The target is a bacterial sugar ABC transporter substrate-binding protein.

Target sequence: MTRMRGLWALLAMCVLGLQAAHAQQASYIVKPGDTLEISVWKEPDLQRQVLVRPDGAFSFPLVGEVDARGKTIADLNKLVAERLTKYISGAVVTVSVQEIKGNKIFVLGQVNRPGEFIVNPSVNIMQALSMAGGMTPFAATNDIIVLRGQGEKQTAMAFRYPEVVRGKRLETNIELIAGDIVVVP

Starting nanobody, numbered sequentially along the chain: EVQLLESGGGLVQPGGSLRLSCAASGFTFSDYFSSWVRQAPGKGPEWVSGIQYDGSNKYYARSVKGRFTISRDNSKNTLYLQMNSLRAEDTAVYYCARLDIDEGTFSGGGFFGYRGQGTLVTVSS

This is the structural model for those sequences.
Amino acid sequence: MTRMRGLWALLAMCVLGLQAAHAQQASYIVKPGDTLEISVWKEPDLQRQVLVRPDGAFSFPLVGEVDARGKTIADLNKLVAERLTKYISGAVVTVSVQEIKGNKIFVLGQVNRPGEFIVNPSVNIMQALSMAGGMTPFAATNDIIVLRGQGEKQTAMAFRYPEVVRGKRLETNIELIAGDIVVVP
Amino acid sequence: EVQLLESGGGLVQPGGSLRLSCAASGFTFSDYFSSWVRQAPGKGPEWVSGIQYDGSNKYYARSVKGRFTISRDNSKNTLYLQMNSLRAEDTAVYYCARLDIDEGTFSGGGFFGYRGQGTLVTVSS
């Protein structure tokens, strides 16, 4: 998904301005805690909201258990439609996100409102700092880190606030994922 | 079961030094970022220092930078905090912590993850 804007998007950004060049409707990856609405065309009994459980799965009539971990809305649409084919010929399925509650992050240290934040949609580090009420006058803004546990390691990633606000090292203003901890020394 | 055991606290005069140790067990210590968190009487938790899982990078709160040194020995599953030039405001219970949003002890005001019982450091004349 790092391609979001591709090489051709760079040219469009220059000509059409930033707003028009942003196709930020990239596929959303479903997370535990999200509420989805699933409906089947002309099947009113197969329209309902489902909760993506902590194990990353949900249940839907006729289809049973569906593993949603790492899947987009389009992936789930296809998966549900395929499984429904056993029961309904030519099933047309719509999956939509009703509520995003799977993105819990923490901000601690020298911020005005440290704590837990449920973000919808996902936020980057600058946005998370803003949600925490900004940094205190005592913050060591060059030493901000994000703790991320993925796979078997928990690592710290640096964020250089003074550089980012000057338009430098923008790649360090990463999108936060569920479980990320922002530490402002 | 994750277990962390702090030791090395005590009474020390201003300007003095102490070395804290934390013995880790019940998890693969070398896979995790490790932190020291302290809590002064009547105050909320304050993150003090952290160290990358392999020791490659070390991080410090502004209040302790230049005075405290964090280190780890992954072969002994041990985390250390060398505290020099101690001041009265360093008086606190010091906890070894593995910060984790989904596990461990959650205290209101921003302390998250697994921690031990703590070790008391008192800096007083």

All structures and binding effects described here came from a predictive model, not from laboratory experiments.

## Design 1: F106W

The replacement F106W in CDR3 left the design about as likely to bind, by the model, as the starting nanobody, which remained the reference (the best design so far). Binder Phe106 had rested against the target's own Phe106, whereas tryptophan found no lasting partner. Framework Arg62 gained a contact with target Ala140, so the aromatic pairing may have been either dispensable or compensated.

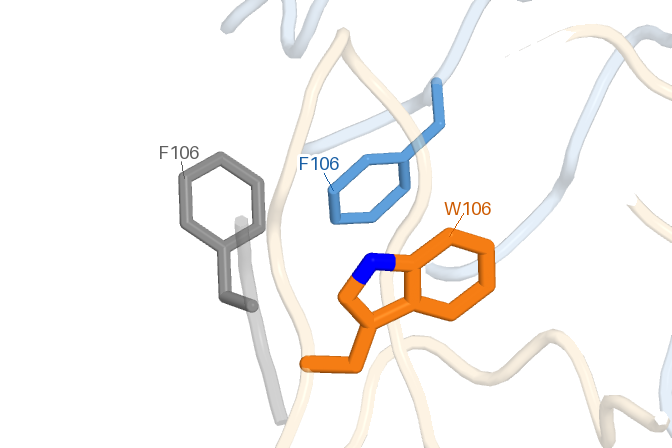
F106W beside target Phe106, with the old side chain in gray, the new one in orange and the target in blue. Dashes in these pictures mark polar contacts in a single prediction; only those that persist from model to model count as bonds in the text.

## Design 2: D100W

D100W, in CDR3, was disfavored by the calculation. Binder Asp100 had only grazed target Ile181, and with tryptophan there the model could not place the nanobody reliably. So faint a contact explains little, though the large ring may have disturbed the loop.

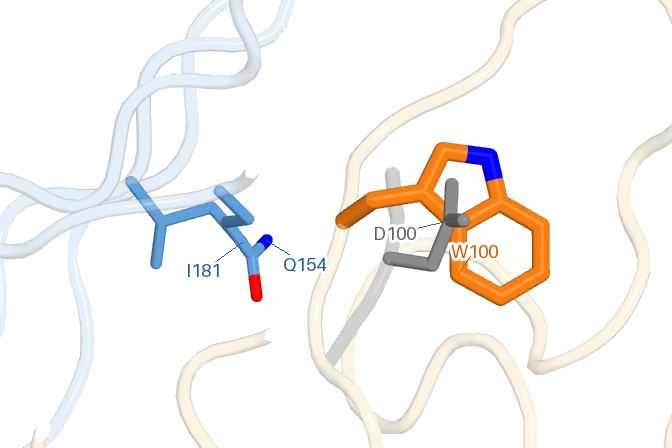
D100W with target Gln154 and Ile181.

## Design 3: Y32N

With Y32N in CDR1, the nanobody was less likely to bind, by the model. Binder Tyr32 had lain against target Gln154, while the asparagine design had no dependable predicted complex. A small amide probably could not supply the broad surface of the ring.

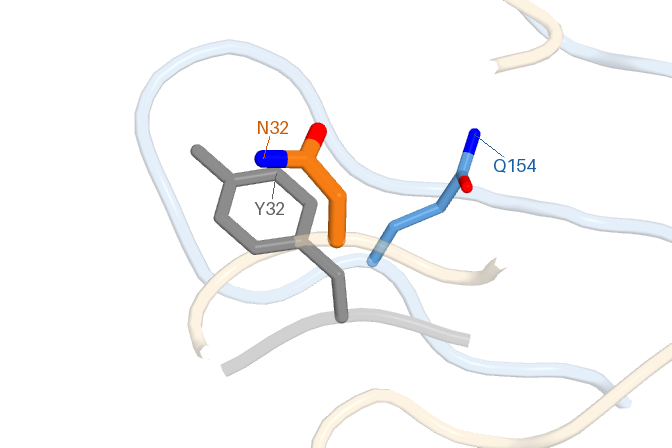
Y32N with target Gln154.

## Design 4: F112I

F112I, in CDR3, was strongly favored by the calculation and became the reference. Binder Phe112 had touched target Phe106 and Leu108, and isoleucine kept only the Phe106 contact. The contacts alone do not explain the gain, but a compact, branched side chain may have fitted this hydrophobic strand better than a rigid ring.

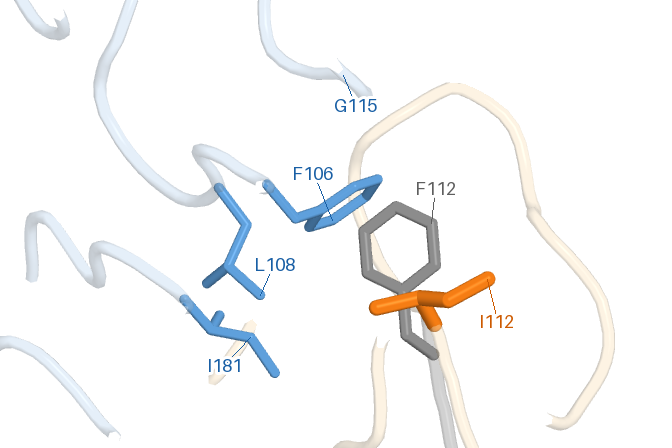
F112I among target Phe106, Leu108, Gly115 and Ile181.

## Design 5: Q52N

The calculation was indifferent to Q52N in CDR2, and it was not kept. Binder Gln52 had met target Thr155 and Ala156 and hydrogen-bonded to the Ala156 backbone. Asparagine, one methylene shorter, only brushed this stretch. Binder Phe33 also lost its backbone-to-backbone hydrogen bond with target Gln154, while binder Ile101 gained a contact with target Ile181 that perhaps offset the losses.

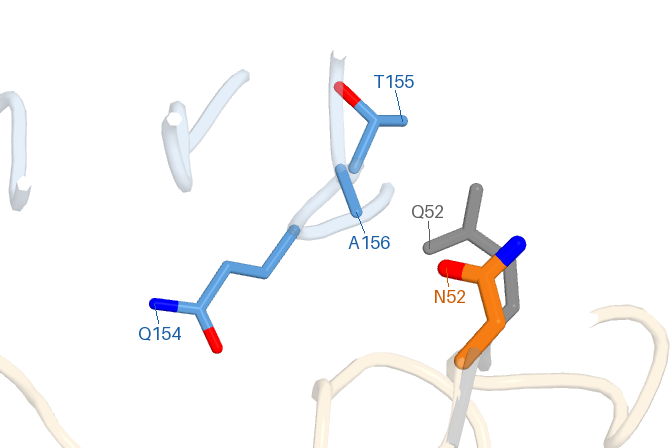
Q52N with target Gln154, Thr155 and Ala156.

## Design 6: F33N and Y53Q

Together, F33N in CDR1 and Y53Q in CDR2 made binding much less likely, by the model. Binder Phe33 had covered target Ile145, Leu147, Gln154 and Ala156, and binder Tyr53 had lain along target Lys153 and Thr155. With two polar amides instead, no credible complex emerged. Lost aromatic packing is a plausible cause, though neither replacement can be singled out.

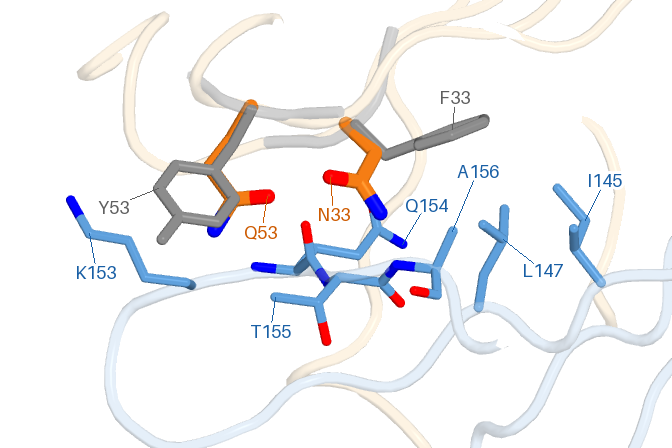
F33N and Y53Q overlaid on the reference pose, with target Ile145, Leu147 and Lys153 to Ala156.

## Design 7: Q52W

The calculation strongly disfavored Q52W in CDR2. Binder Gln52 had fitted against target Thr155 and Ala156, with a hydrogen bond to the latter's backbone, whereas tryptophan left the nanobody's position uncertain. Since asparagine had been tolerated without that bond, excess bulk seems the likelier problem.

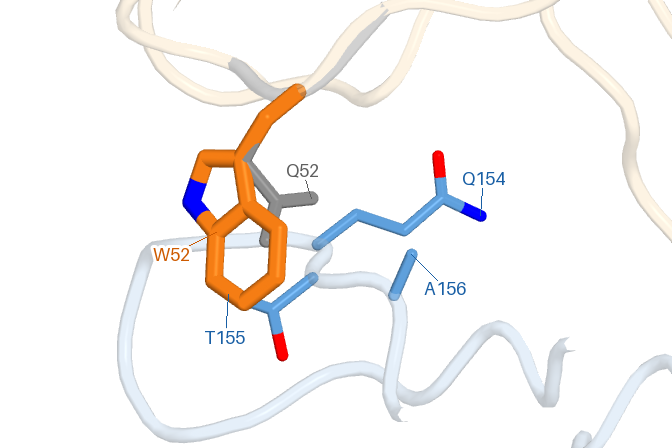
Q52W overlaid on the reference pose, with target Gln154, Thr155 and Ala156.

## Design 8: D31S and F111R

The pair D31S in CDR1 and F111R in CDR3 was disfavored by the calculation. Binder Ser31 kept the backbone hydrogen bond to target Gln154 and still touched Lys153, but lacked the aspartate's salt bridge to that lysine and its contact with Glu152. Binder Arg111 formed a salt bridge with target Glu116, where phenylalanine had merely skimmed target Phe106.

Elsewhere, binder Tyr32 reached target Glu152 and binder Arg62 bonded to the backbone of target Pro137, while binder Ile112 came away from target Phe106. The gains apparently did not repay the losses, although the share of each replacement is unknown.

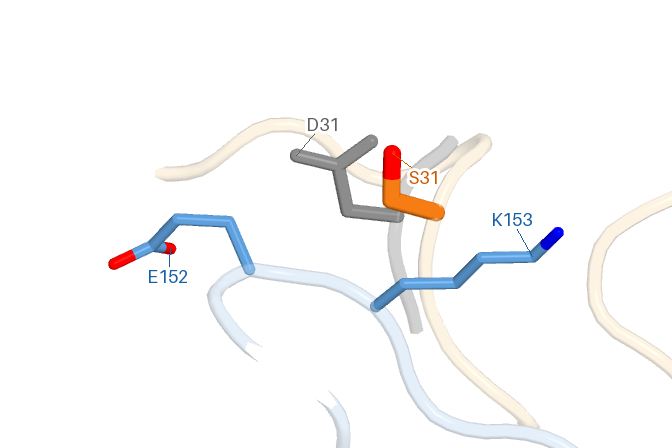
D31S with target Glu152 and Lys153.

## Design 9: L99Y

By the model, L99Y in CDR3 made the design less likely to bind. Like leucine, binder Tyr99 touched target Leu147 and bonded through its backbone to Gln154, and it also reached target Leu108, Ile181 and Val183. However, binder Trp47 lost target Leu108, binder Asp31 lost target Glu152, and binder Ile101 traded target Lys104 for Ile181. The larger ring seems to have won its contacts at the expense of other residues.

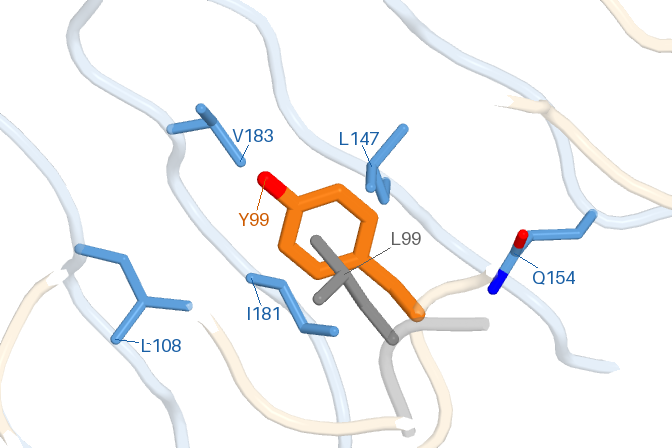
L99Y among target Leu108, Leu147, Gln154, Ile181 and Val183.

## Design 10: F33S and F106S

Combining F33S in CDR1 with F106S in CDR3 was heavily disfavored by the calculation. The model found no convincing arrangement without the rings that had covered target Ile145, Leu147 and Ala156 (from position 33) and target Phe106 (from position 106). Design 1 had lost the latter contact harmlessly, which points toward F33S without isolating it.

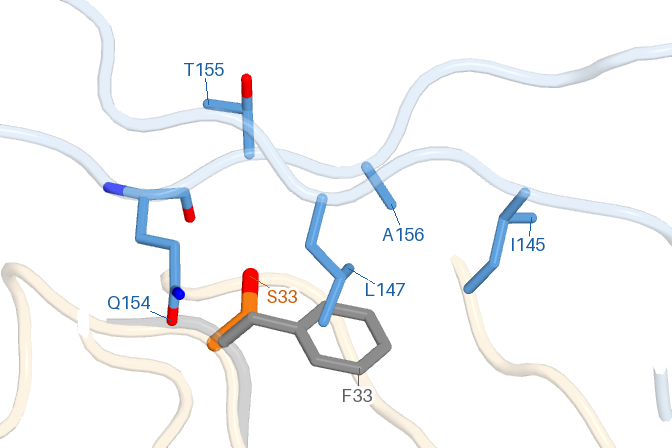
F33S overlaid on the reference pose, with target Ile145, Leu147 and Gln154 to Ala156.

## Design 11: Q52S and I101L

A design carrying Q52S in CDR2 and I101L in CDR3 was far less likely to bind, by the model, and its placement was unreliable. In the reference, binder Ile101 had nestled against target Lys104, Ile105, Phe106 and Gly179, and binder Gln52 had reached target Thr155 and Ala156. Serine may have been too short, or leucine poorly shaped; this design alone could not tell.

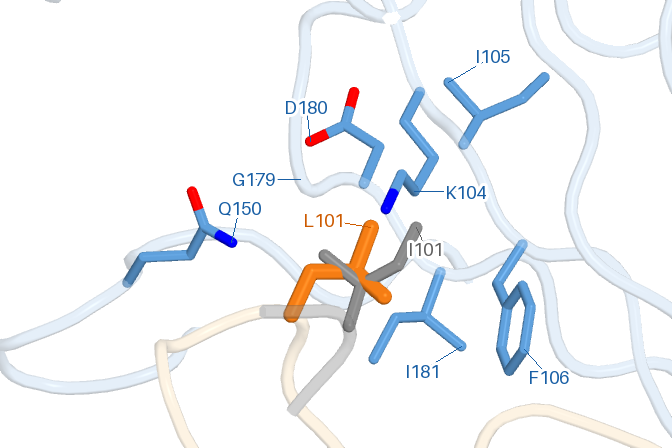
I101L with target residues including Lys104, Ile105, Phe106 and Gly179.

## Design 12: S30D and G108A

The calculation favored S30D in CDR1 together with G108A in CDR3, and both joined F112I in the reference. Binder Ser30 had scarcely met target Lys153, whereas Asp30 hydrogen-bonded to it through its own backbone. Binder position 108 had no persistent target contact before or after, and binder Ile101 added target Ile181. Negative charge near the lysine may have helped, or alanine may have stiffened CDR3, but the two effects were not separated.

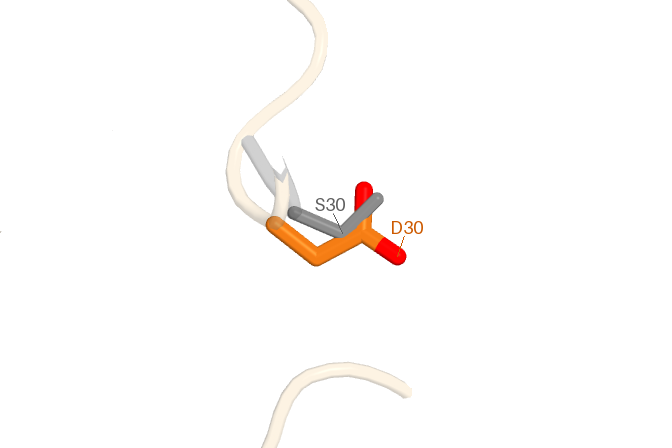
S30D, with no target residue near enough to be drawn.

## Design 13: E103Y

E103Y, in CDR3, lowered the modelled likelihood of binding. Neither glutamate nor tyrosine held a stable contact with the target, although binder Leu99 lost a contact it had by then made with target Leu108. The local contacts offer no explanation, and the effect may have passed through the loop's shape.

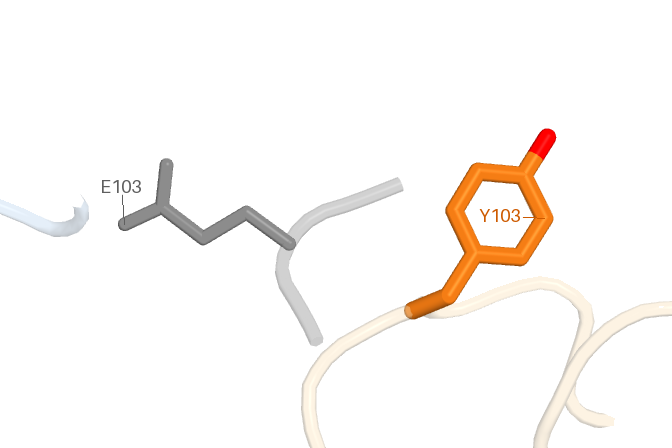
E103Y, with the earlier binder overlaid on the new pose and no target residue near enough to be drawn.

## Design 14: I101L

On its own, I101L in CDR3 was neither favored nor disfavored by the calculation, and the reference kept isoleucine. Both side chains met target Lys104, Ile105, Phe106, Gly179 and Ile181, so this patch appeared to accept either shape. That suggests Q52S was the damaging replacement in design 11, though the reference had changed in between.

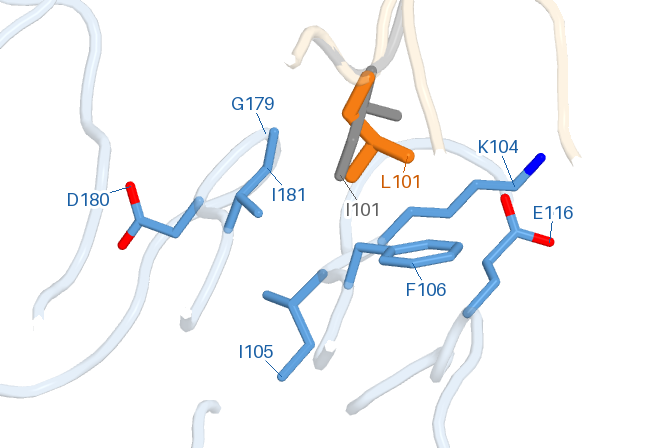
I101L with target residues including Lys104, Ile105, Phe106, Gly179 and Ile181.

## Design 15: F33Y and Y53M

F33Y in CDR1 with Y53M in CDR2 was strongly disfavored by the calculation, which settled on no trustworthy complex. A hydroxyl at binder position 33 may have suited the nonpolar target Ile145 and Leu147 poorly. Equally, methionine may have been a poor substitute for the flat ring along target Lys153 and Thr155.

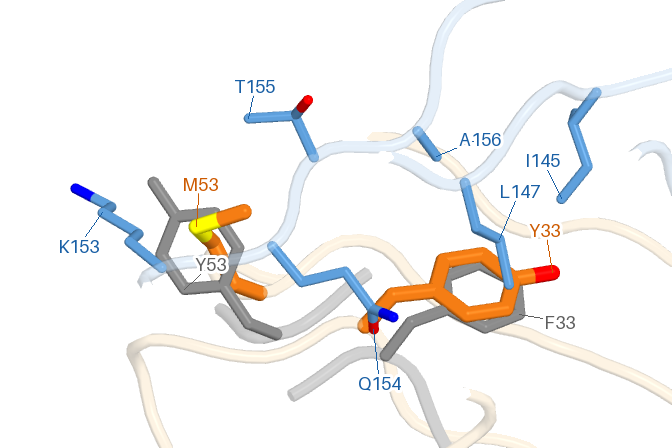
F33Y and Y53M with target Ile145, Leu147 and Lys153 to Ala156.

## Design 16: I112L

After I112L in CDR3, the nanobody was much less likely to bind, by the model. In this reference binder Ile112 touched target Phe106 and Ile181. Leucine kept only Phe106, and binder Leu99 lost target Leu108. Because isoleucine outperformed both its isomer and phenylalanine, branching close to the backbone probably mattered more than hydrophobicity alone.

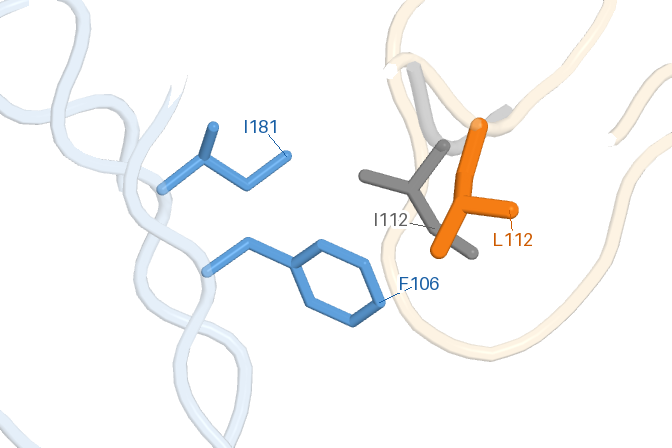
I112L with target Phe106 and Ile181.

## The final design and the target's preferences

The best design overall was design 12, carrying S30D, G108A and F112I. The calculation strongly favored it over the start and predicted its interface with confidence.

Final sequence: EVQLLESGGGLVQPGGSLRLSCAASGFTFDDYFSSWVRQAPGKGPEWVSGIQYDGSNKYYARSVKGRFTISRDNSKNTLYLQMNSLRAEDTAVYYCARLDIDEGTFSAGGFIGYRGQGTLVTVSS

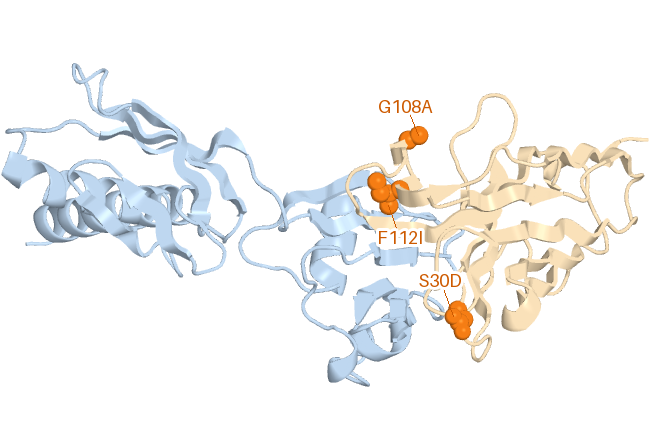
The final complex, with the target in pale blue, the binder in pale orange and the side chains changed by S30D, G108A and F112I as orange spheres.

The predictions favor a binder that grips the target stretch from Lys153 to Ala156. Binder positions 31, 33 and 99 supplied backbone hydrogen bonds to target Gln154, and binder Asp30 and Asp31 placed acidic groups near target Lys153. The model prefers keeping binder Tyr32, Phe33 and Tyr53, although the last two were changed only in paired replacements, and a medium-sized amide at position 52.

On the target's hydrophobic face, around Phe106, Leu108, Leu147 and Ile181, the predictions favor aliphatic binder side chains: leucine at 99, isoleucine or leucine at 101, and isoleucine at 112. Framework Trp47, Arg62 and Lys65 and CDR2 Tyr59 also made contacts but were never varied.

The predictions argue against large aromatics at binder positions 52, 99, 100 and 103, and against small polar residues in place of the CDR1 rings. They favor side chains that fit without disturbing their neighbors over those that simply touch more of the target.